Researcher: The site on this Streptomyces DNA-binding response regulator mixes hydrophobic side chains with charged ones. How can a nanobody cover the greasy parts without burying charges unpaired?

The target sequence is: MTYRTTDNQRTGPQEDFSSIPAAPPTPGDLHAIPSLTPREREVLTLLGYAADNREISRRLGIAERTVKAHLTNLMTKIKVSSRTEAALYAYAHHGSLTDRP

The starting nanobody is: QVQLQESGGGLVQAGGSLRLSCAASGQTYSINFMGWFRQAPGKEREFVALIDLRRGHPYYADSVQGRFTISRDNAETTVYLQMNSLKPEDTAVYYCAAFVSDDDDDLDETLYWGQGTQVTVSS

Modeller: We can judge each replacement against the template, meaning the best design so far. Structures and outcomes alike are computed, with effects scored at the predicted interface rather than measured. Numbering is sequential along each chain, not by an antibody scheme.

Researcher: The first trial is D108H in the binder's CDR3. The aspartate hydrogen-bonds to target N53 and forms a salt bridge with K68.

Modeller: Predicted affinity hardly changes, and the template stays. Histidine only grazes target R83, which suggests that the aspartate's polar contacts contribute little overall.

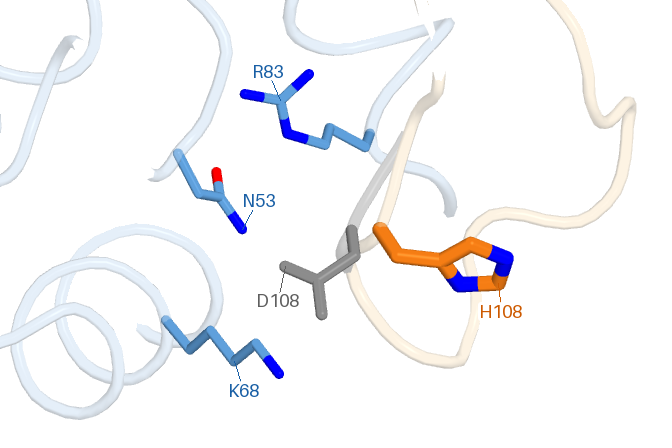
D108H with target N53, K68 and R83, showing the old side chain in gray, the new in orange and target residues in blue. Here and below, any dashes link polar atoms that lie close in one sampled model; the discussion ignores those that don't recur across predictions.

Researcher: What about G56M and P58A in CDR2, together with D106H in CDR3? None of the old residues touches the target consistently.

Modeller: The modelled interface improves, and this becomes the template. In a shifted pose, M56 rests against target I20, A58 brushes I20, P21 and A23, and H106 makes a backbone-to-backbone hydrogen bond with target R83. Binder Y59 also reaches target A23. Either the nonpolar contact or the backbone pairing may help, but no single replacement can take the credit.

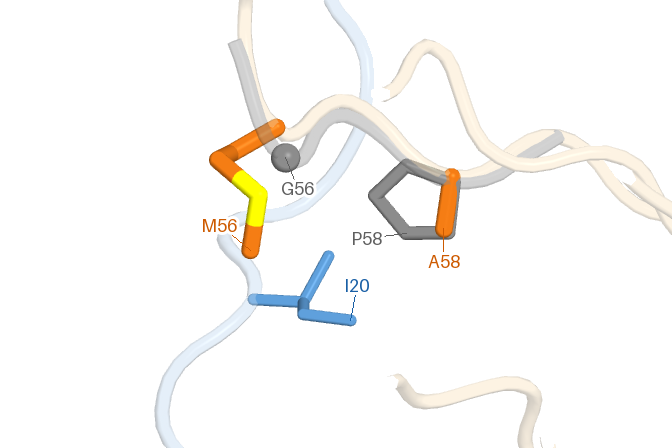
P58A and G56M with target I20, the old binder laid onto the new pose.

Researcher: H57F changes a CDR2 histidine lying against target A23 and P24.

Modeller: It scores about level with the template and is not kept. The binder shifts, and phenylalanine retains only target P24. A greasier ring apparently offers no net advantage here.

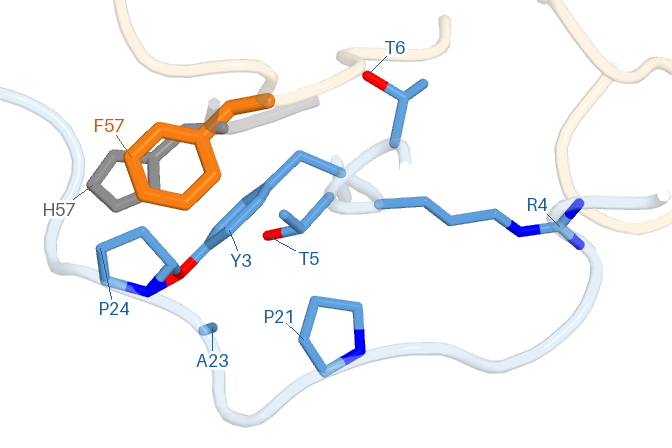
H57F with target residues including P21, A23 and P24.

Researcher: And Y59L? This CDR2 tyrosine contacts target A23, T26 and L88.

Modeller: Predicted binding is much the same, so tyrosine stays. Leucine meets target Y91 instead, as does binder F99. The new hydrophobic contacts plausibly compensate for the old.

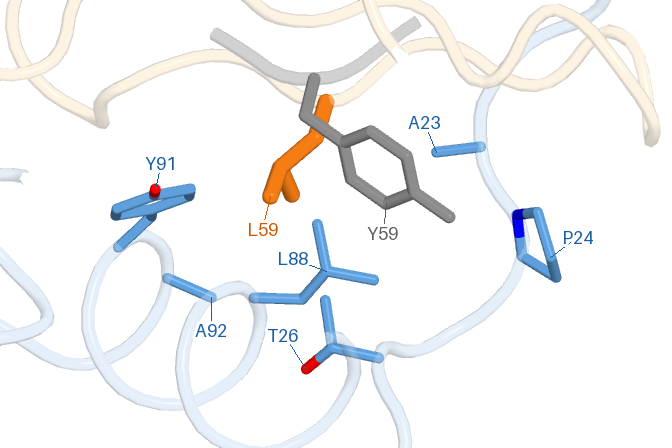
Y59L with target residues including A23, T26, L88 and Y91.

Researcher: In CDR3, L107 sits against target K68 and M75, and its backbone hydrogen-bonds to N53. What does L107F do?

Modeller: It is predicted to weaken binding. Phenylalanine only skims target R83, and the pose moves. Salt bridges from binder R45 to target E55 and binder D105 to target K68 disappear, as does binder Y59's contact with target A23. The ring is probably too bulky for leucine's place.

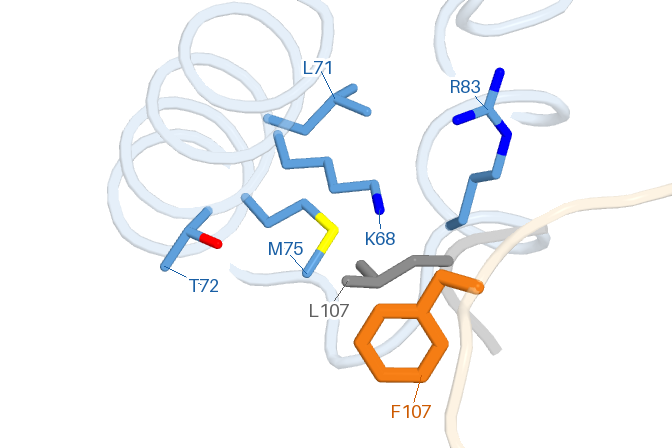
L107F with target K68, L71, T72, M75 and R83.

Researcher: How about L107A, at that same leucine beside target K68 and M75?

Modeller: Predicted affinity falls. Alanine touches target L71 but gives up leucine's contacts, and binder R45, D105 and E109 lose their salt bridges. New contacts from binder L50 to target L88 and binder F99 to target T84 do not make up for it. A methyl group seems too small to seat the loop.

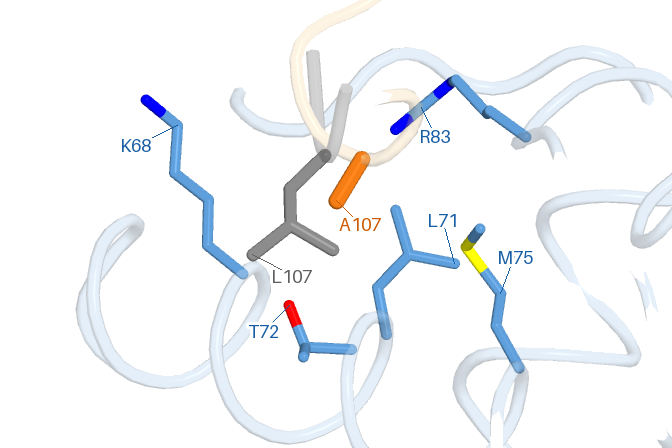
L107A with target K68, L71, T72, M75 and R83.

Researcher: Next come S101H, L107I and E109F together in CDR3. S101 and E109 hydrogen-bond to target T84, E109 also pairs with target R83, and L107 holds its usual place at target N53, K68 and M75.

Modeller: The modelled interface deteriorates sharply. H101 finds no stable partner, I107 keeps the side-chain contacts without the backbone bond, and F109 leans on target R83 with no charge to offer. Binder D105 also loses its bridge to target K68. The lost polar pairing is a likely cause, though the individual effects cannot be separated.

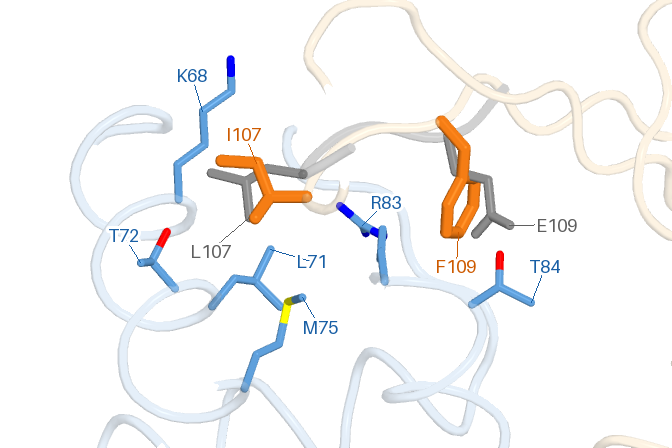
L107I and E109F with target residues including K68, M75, R83 and T84.

Researcher: Y59P replaces the tyrosine against target A23, T26 and L88.

Modeller: That scores below the template. Proline keeps just a faint contact with target L88, probably because it lacks the reach to cover this surface.

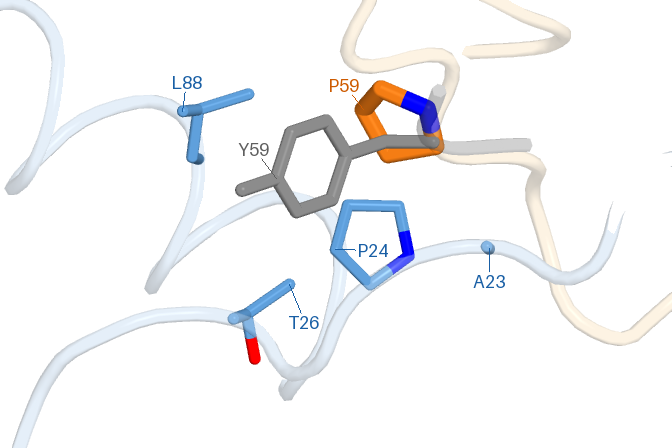
Y59P with target A23, P24, T26 and L88.

Researcher: S101P replaces the CDR3 serine that hydrogen-bonds to target T84.

Modeller: The modelled interaction gets stronger, and P101 joins the template. The pose shifts, but proline has no lasting target contact, so the contacts do not explain the gain. It may restrict the loop to a useful shape.

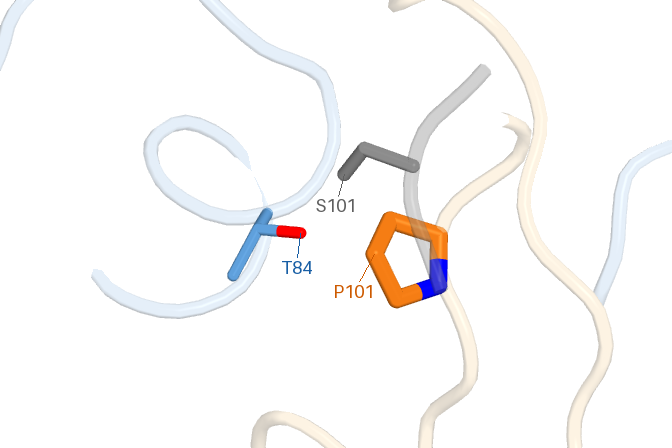
S101P with target T84.

Researcher: Further along CDR3, L111 rests on target A50. What happens with L111Q?

Modeller: Predicted affinity rises, and Q111 is carried forward. Glutamine hydrogen-bonds to the backbone of target A50 and lies against target D52. As the pose adjusts, binder L107 gains a backbone bond to target R83, while binder E109 loses its bond to target T84. The amide likely helps by satisfying a backbone group that leucine's side chain cannot.

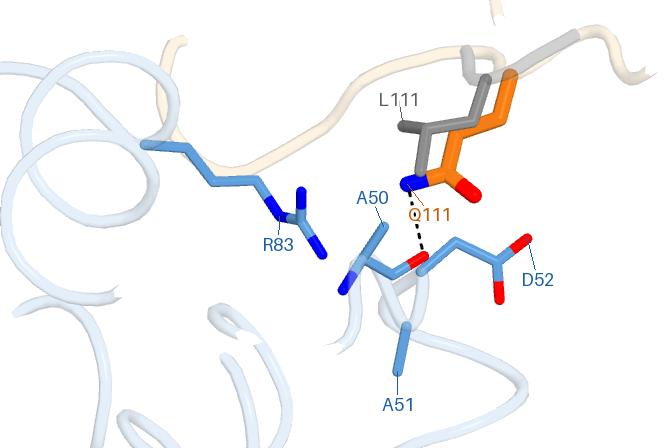
L111Q with target A50, A51, D52 and R83.

Researcher: F99M changes a CDR3 ring that only brushes target A50 and Y91.

Modeller: The modelled interaction gets weaker. Methionine meets target T84, and in the altered pose binder F47 and A61 reach target L88 and Y91, respectively. However, binder F37 leaves target Y91, the backbone bonds from H106 to target R83 and L107 to target N53 vanish, and binder D52 approaches the like-charged target E85. The ring may support the pose despite its light contact.

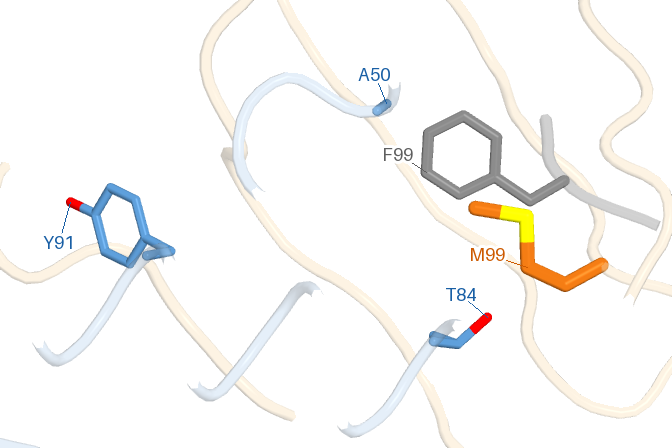
F99M with target A50, T84 and Y91.

Researcher: Consider F33L, Y59D and D105L together. F33 in CDR1 contacts target T84 and L88, Y59 contacts target A23 and L88, and D105 in CDR3 pairs with target K68.

Modeller: This scores far below the template. The binder cannot be placed reliably, so its new contacts are unknown. Shrinking an aromatic residue, putting charge on a nonpolar patch and removing a salt bridge could each contribute.

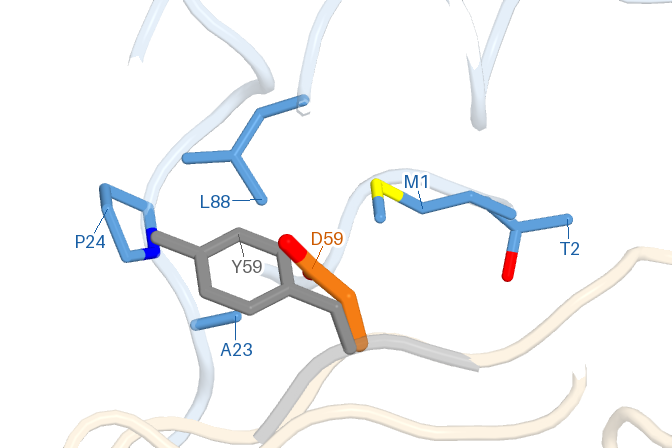
Y59D, laid onto the earlier design's pose, with target residues including A23, P24 and L88.

Researcher: And L50E, A58K and Y59N, all in CDR2? L50 grazes target L88 and Y91, A58 sits against target I20, and Y59 covers target A23 and L88.

Modeller: Predicted affinity falls steeply, again with no trustworthy pose. Charged and polar groups probably suit this hydrophobic surface poorly, but the trial singles out none of them.

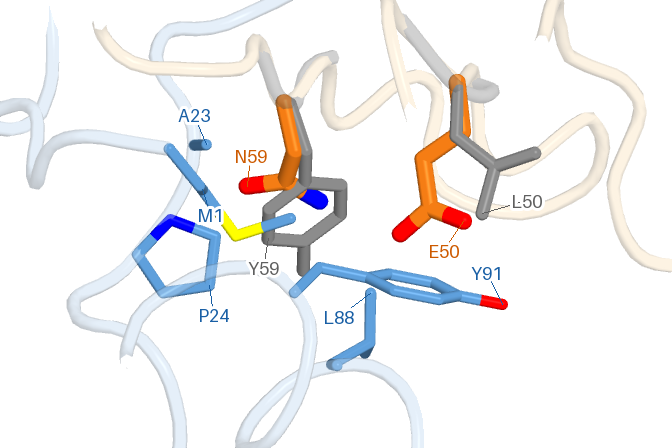
Y59N and L50E, laid onto the earlier design's pose, with target residues including A23, L88 and Y91.

Researcher: L107 now has backbone bonds to target N53 and R83, with its side chain against K68 and M75. How does L107E fare?

Modeller: The modelled interface deteriorates. In a shifted pose, glutamate keeps the backbone bonds, touches target K68 and L71 and hydrogen-bonds to T72, but loses M75. The new bond probably cannot repay the cost of partly burying a carboxylate.

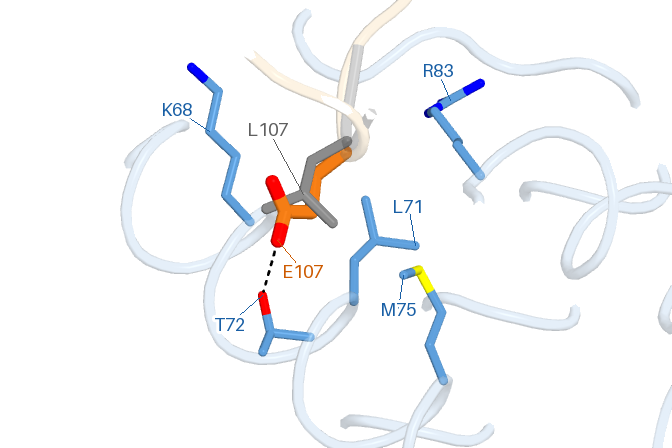
L107E with target K68, L71, T72, M75 and R83.

Researcher: What of Y59A, at the tyrosine against target A23 and L88?

Modeller: The replacement is predicted to weaken binding. The binder moves, and alanine makes no persistent contact. Since leucine is tolerated here and proline is not, hydrophobic reach seems to matter more than aromaticity.

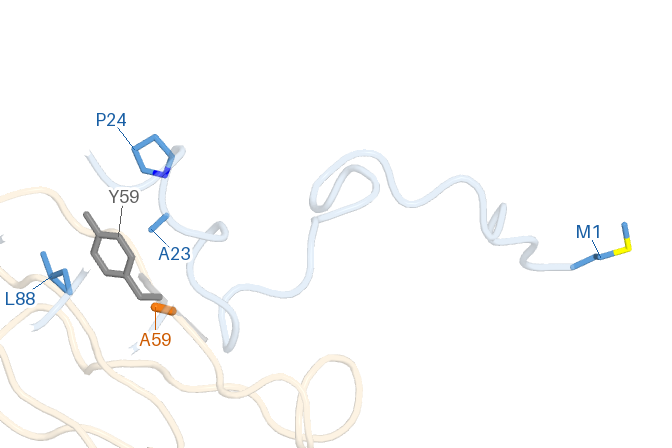
Y59A with target M1, A23, P24 and L88.

Researcher: D108T changes an aspartate that now only skims target N53, K68 and R83.

Modeller: Predicted affinity holds about steady, and the template is unchanged. Threonine makes the same light contacts. As with histidine, the negative charge appears dispensable.

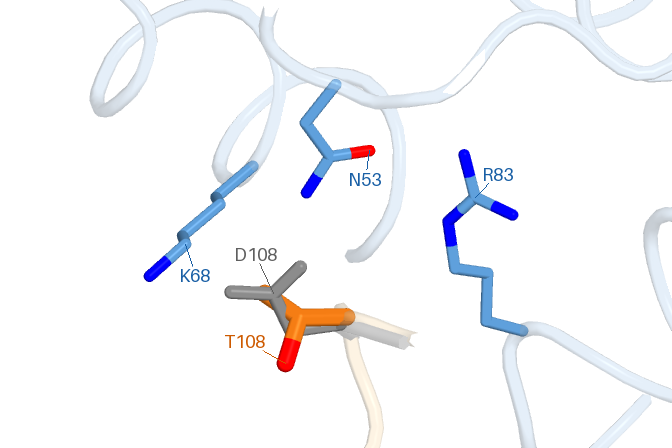
D108T with target N53, K68 and R83.

Researcher: Now take M56G, A58T and L107A together. M56 brushes target I20 and P21, A58 rests on target I20, and L107 engages target N53, K68, M75 and R83.

Modeller: The combination scores below the template. G56 loses contact, and T58 just reaches target A23. A107 touches target K68 and L71 and keeps the N53 bond, but loses M75 and the R83 bond. Binder H106 gains a hydrogen bond to the backbone of target S81. Reduced hydrophobic contact in either loop could be responsible.

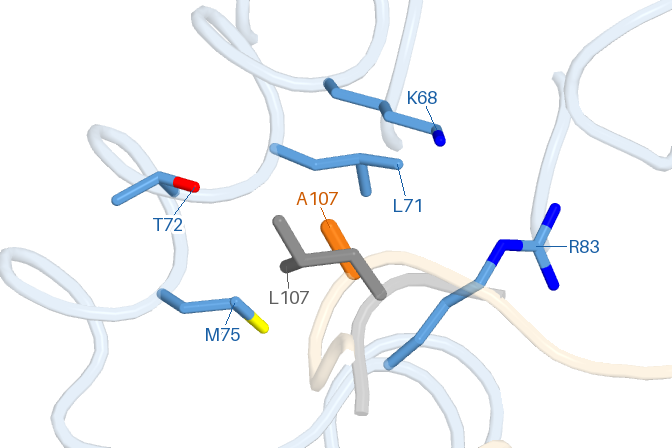
L107A with target K68, L71, T72, M75 and R83.

Researcher: And L107A alone, starting from those same leucine contacts?

Modeller: The modelled interaction gets weaker. Alanine again meets target K68 and L71 while losing M75 and the R83 bond, although binder E109 regains its bond to target T84. This replacement could therefore account for the preceding loss, without showing that M56G and A58T are harmless.

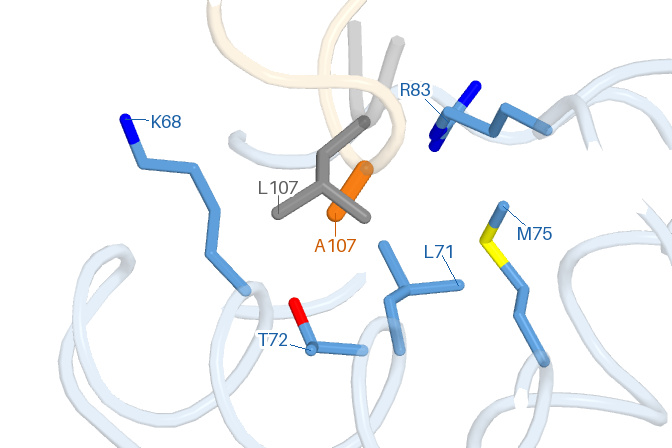
L107A with target K68, L71, T72, M75 and R83.

Researcher: Which design comes out best overall?

Modeller: The one carrying G56M, P58A, S101P, D106H and L111Q. It scores far above the start, and its interface is predicted with confidence.

Its sequence is: QVQLQESGGGLVQAGGSLRLSCAASGQTYSINFMGWFRQAPGKEREFVALIDLRRMHAYYADSVQGRFTISRDNAETTVYLQMNSLKPEDTAVYYCAAFVPDDDDHLDETQYWGQGTQVTVSS

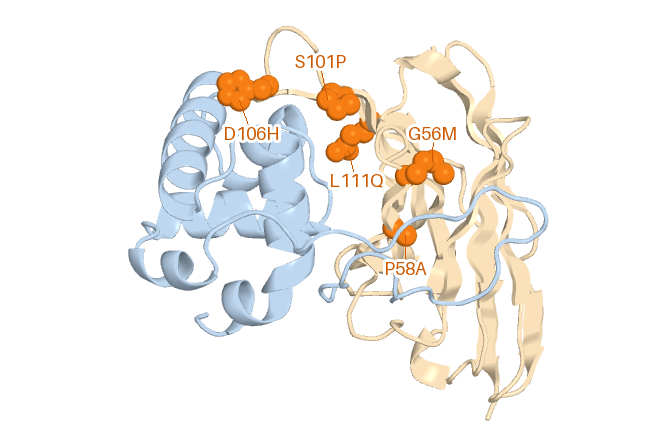
The whole final complex, with the target pale blue, the binder pale orange and side chains that differ from the start as orange spheres.

Researcher: So what does this target want from a binder?

Modeller: The predictions favor hydrophobic cover bordered by polar pairing. Binder aromatics F33, F37, F47 and W113 cover target T84, L88, Y91 and A50, while CDR2 lies along the target loop from I20 to P24. Binder E44, D105 and E109 pair with target R59, K68 and R83, respectively, and the binder's backbone at 106 and 107 bonds to target R83 and N53. Most of these roles rest on modelled contacts alone.

Single replacements in the binder favor leucine at 107, a sizeable hydrophobic side chain at 59, phenylalanine at 99, proline at 101 and glutamine at 111, while 57 and 108 tolerate the changes tried. The predictions argue against shrinking, enlarging or charging residue 107 and against short side chains at 59. Less certainly, the combined trials warn against removing CDR3's salt bridges or making CDR2's hydrophobic face polar.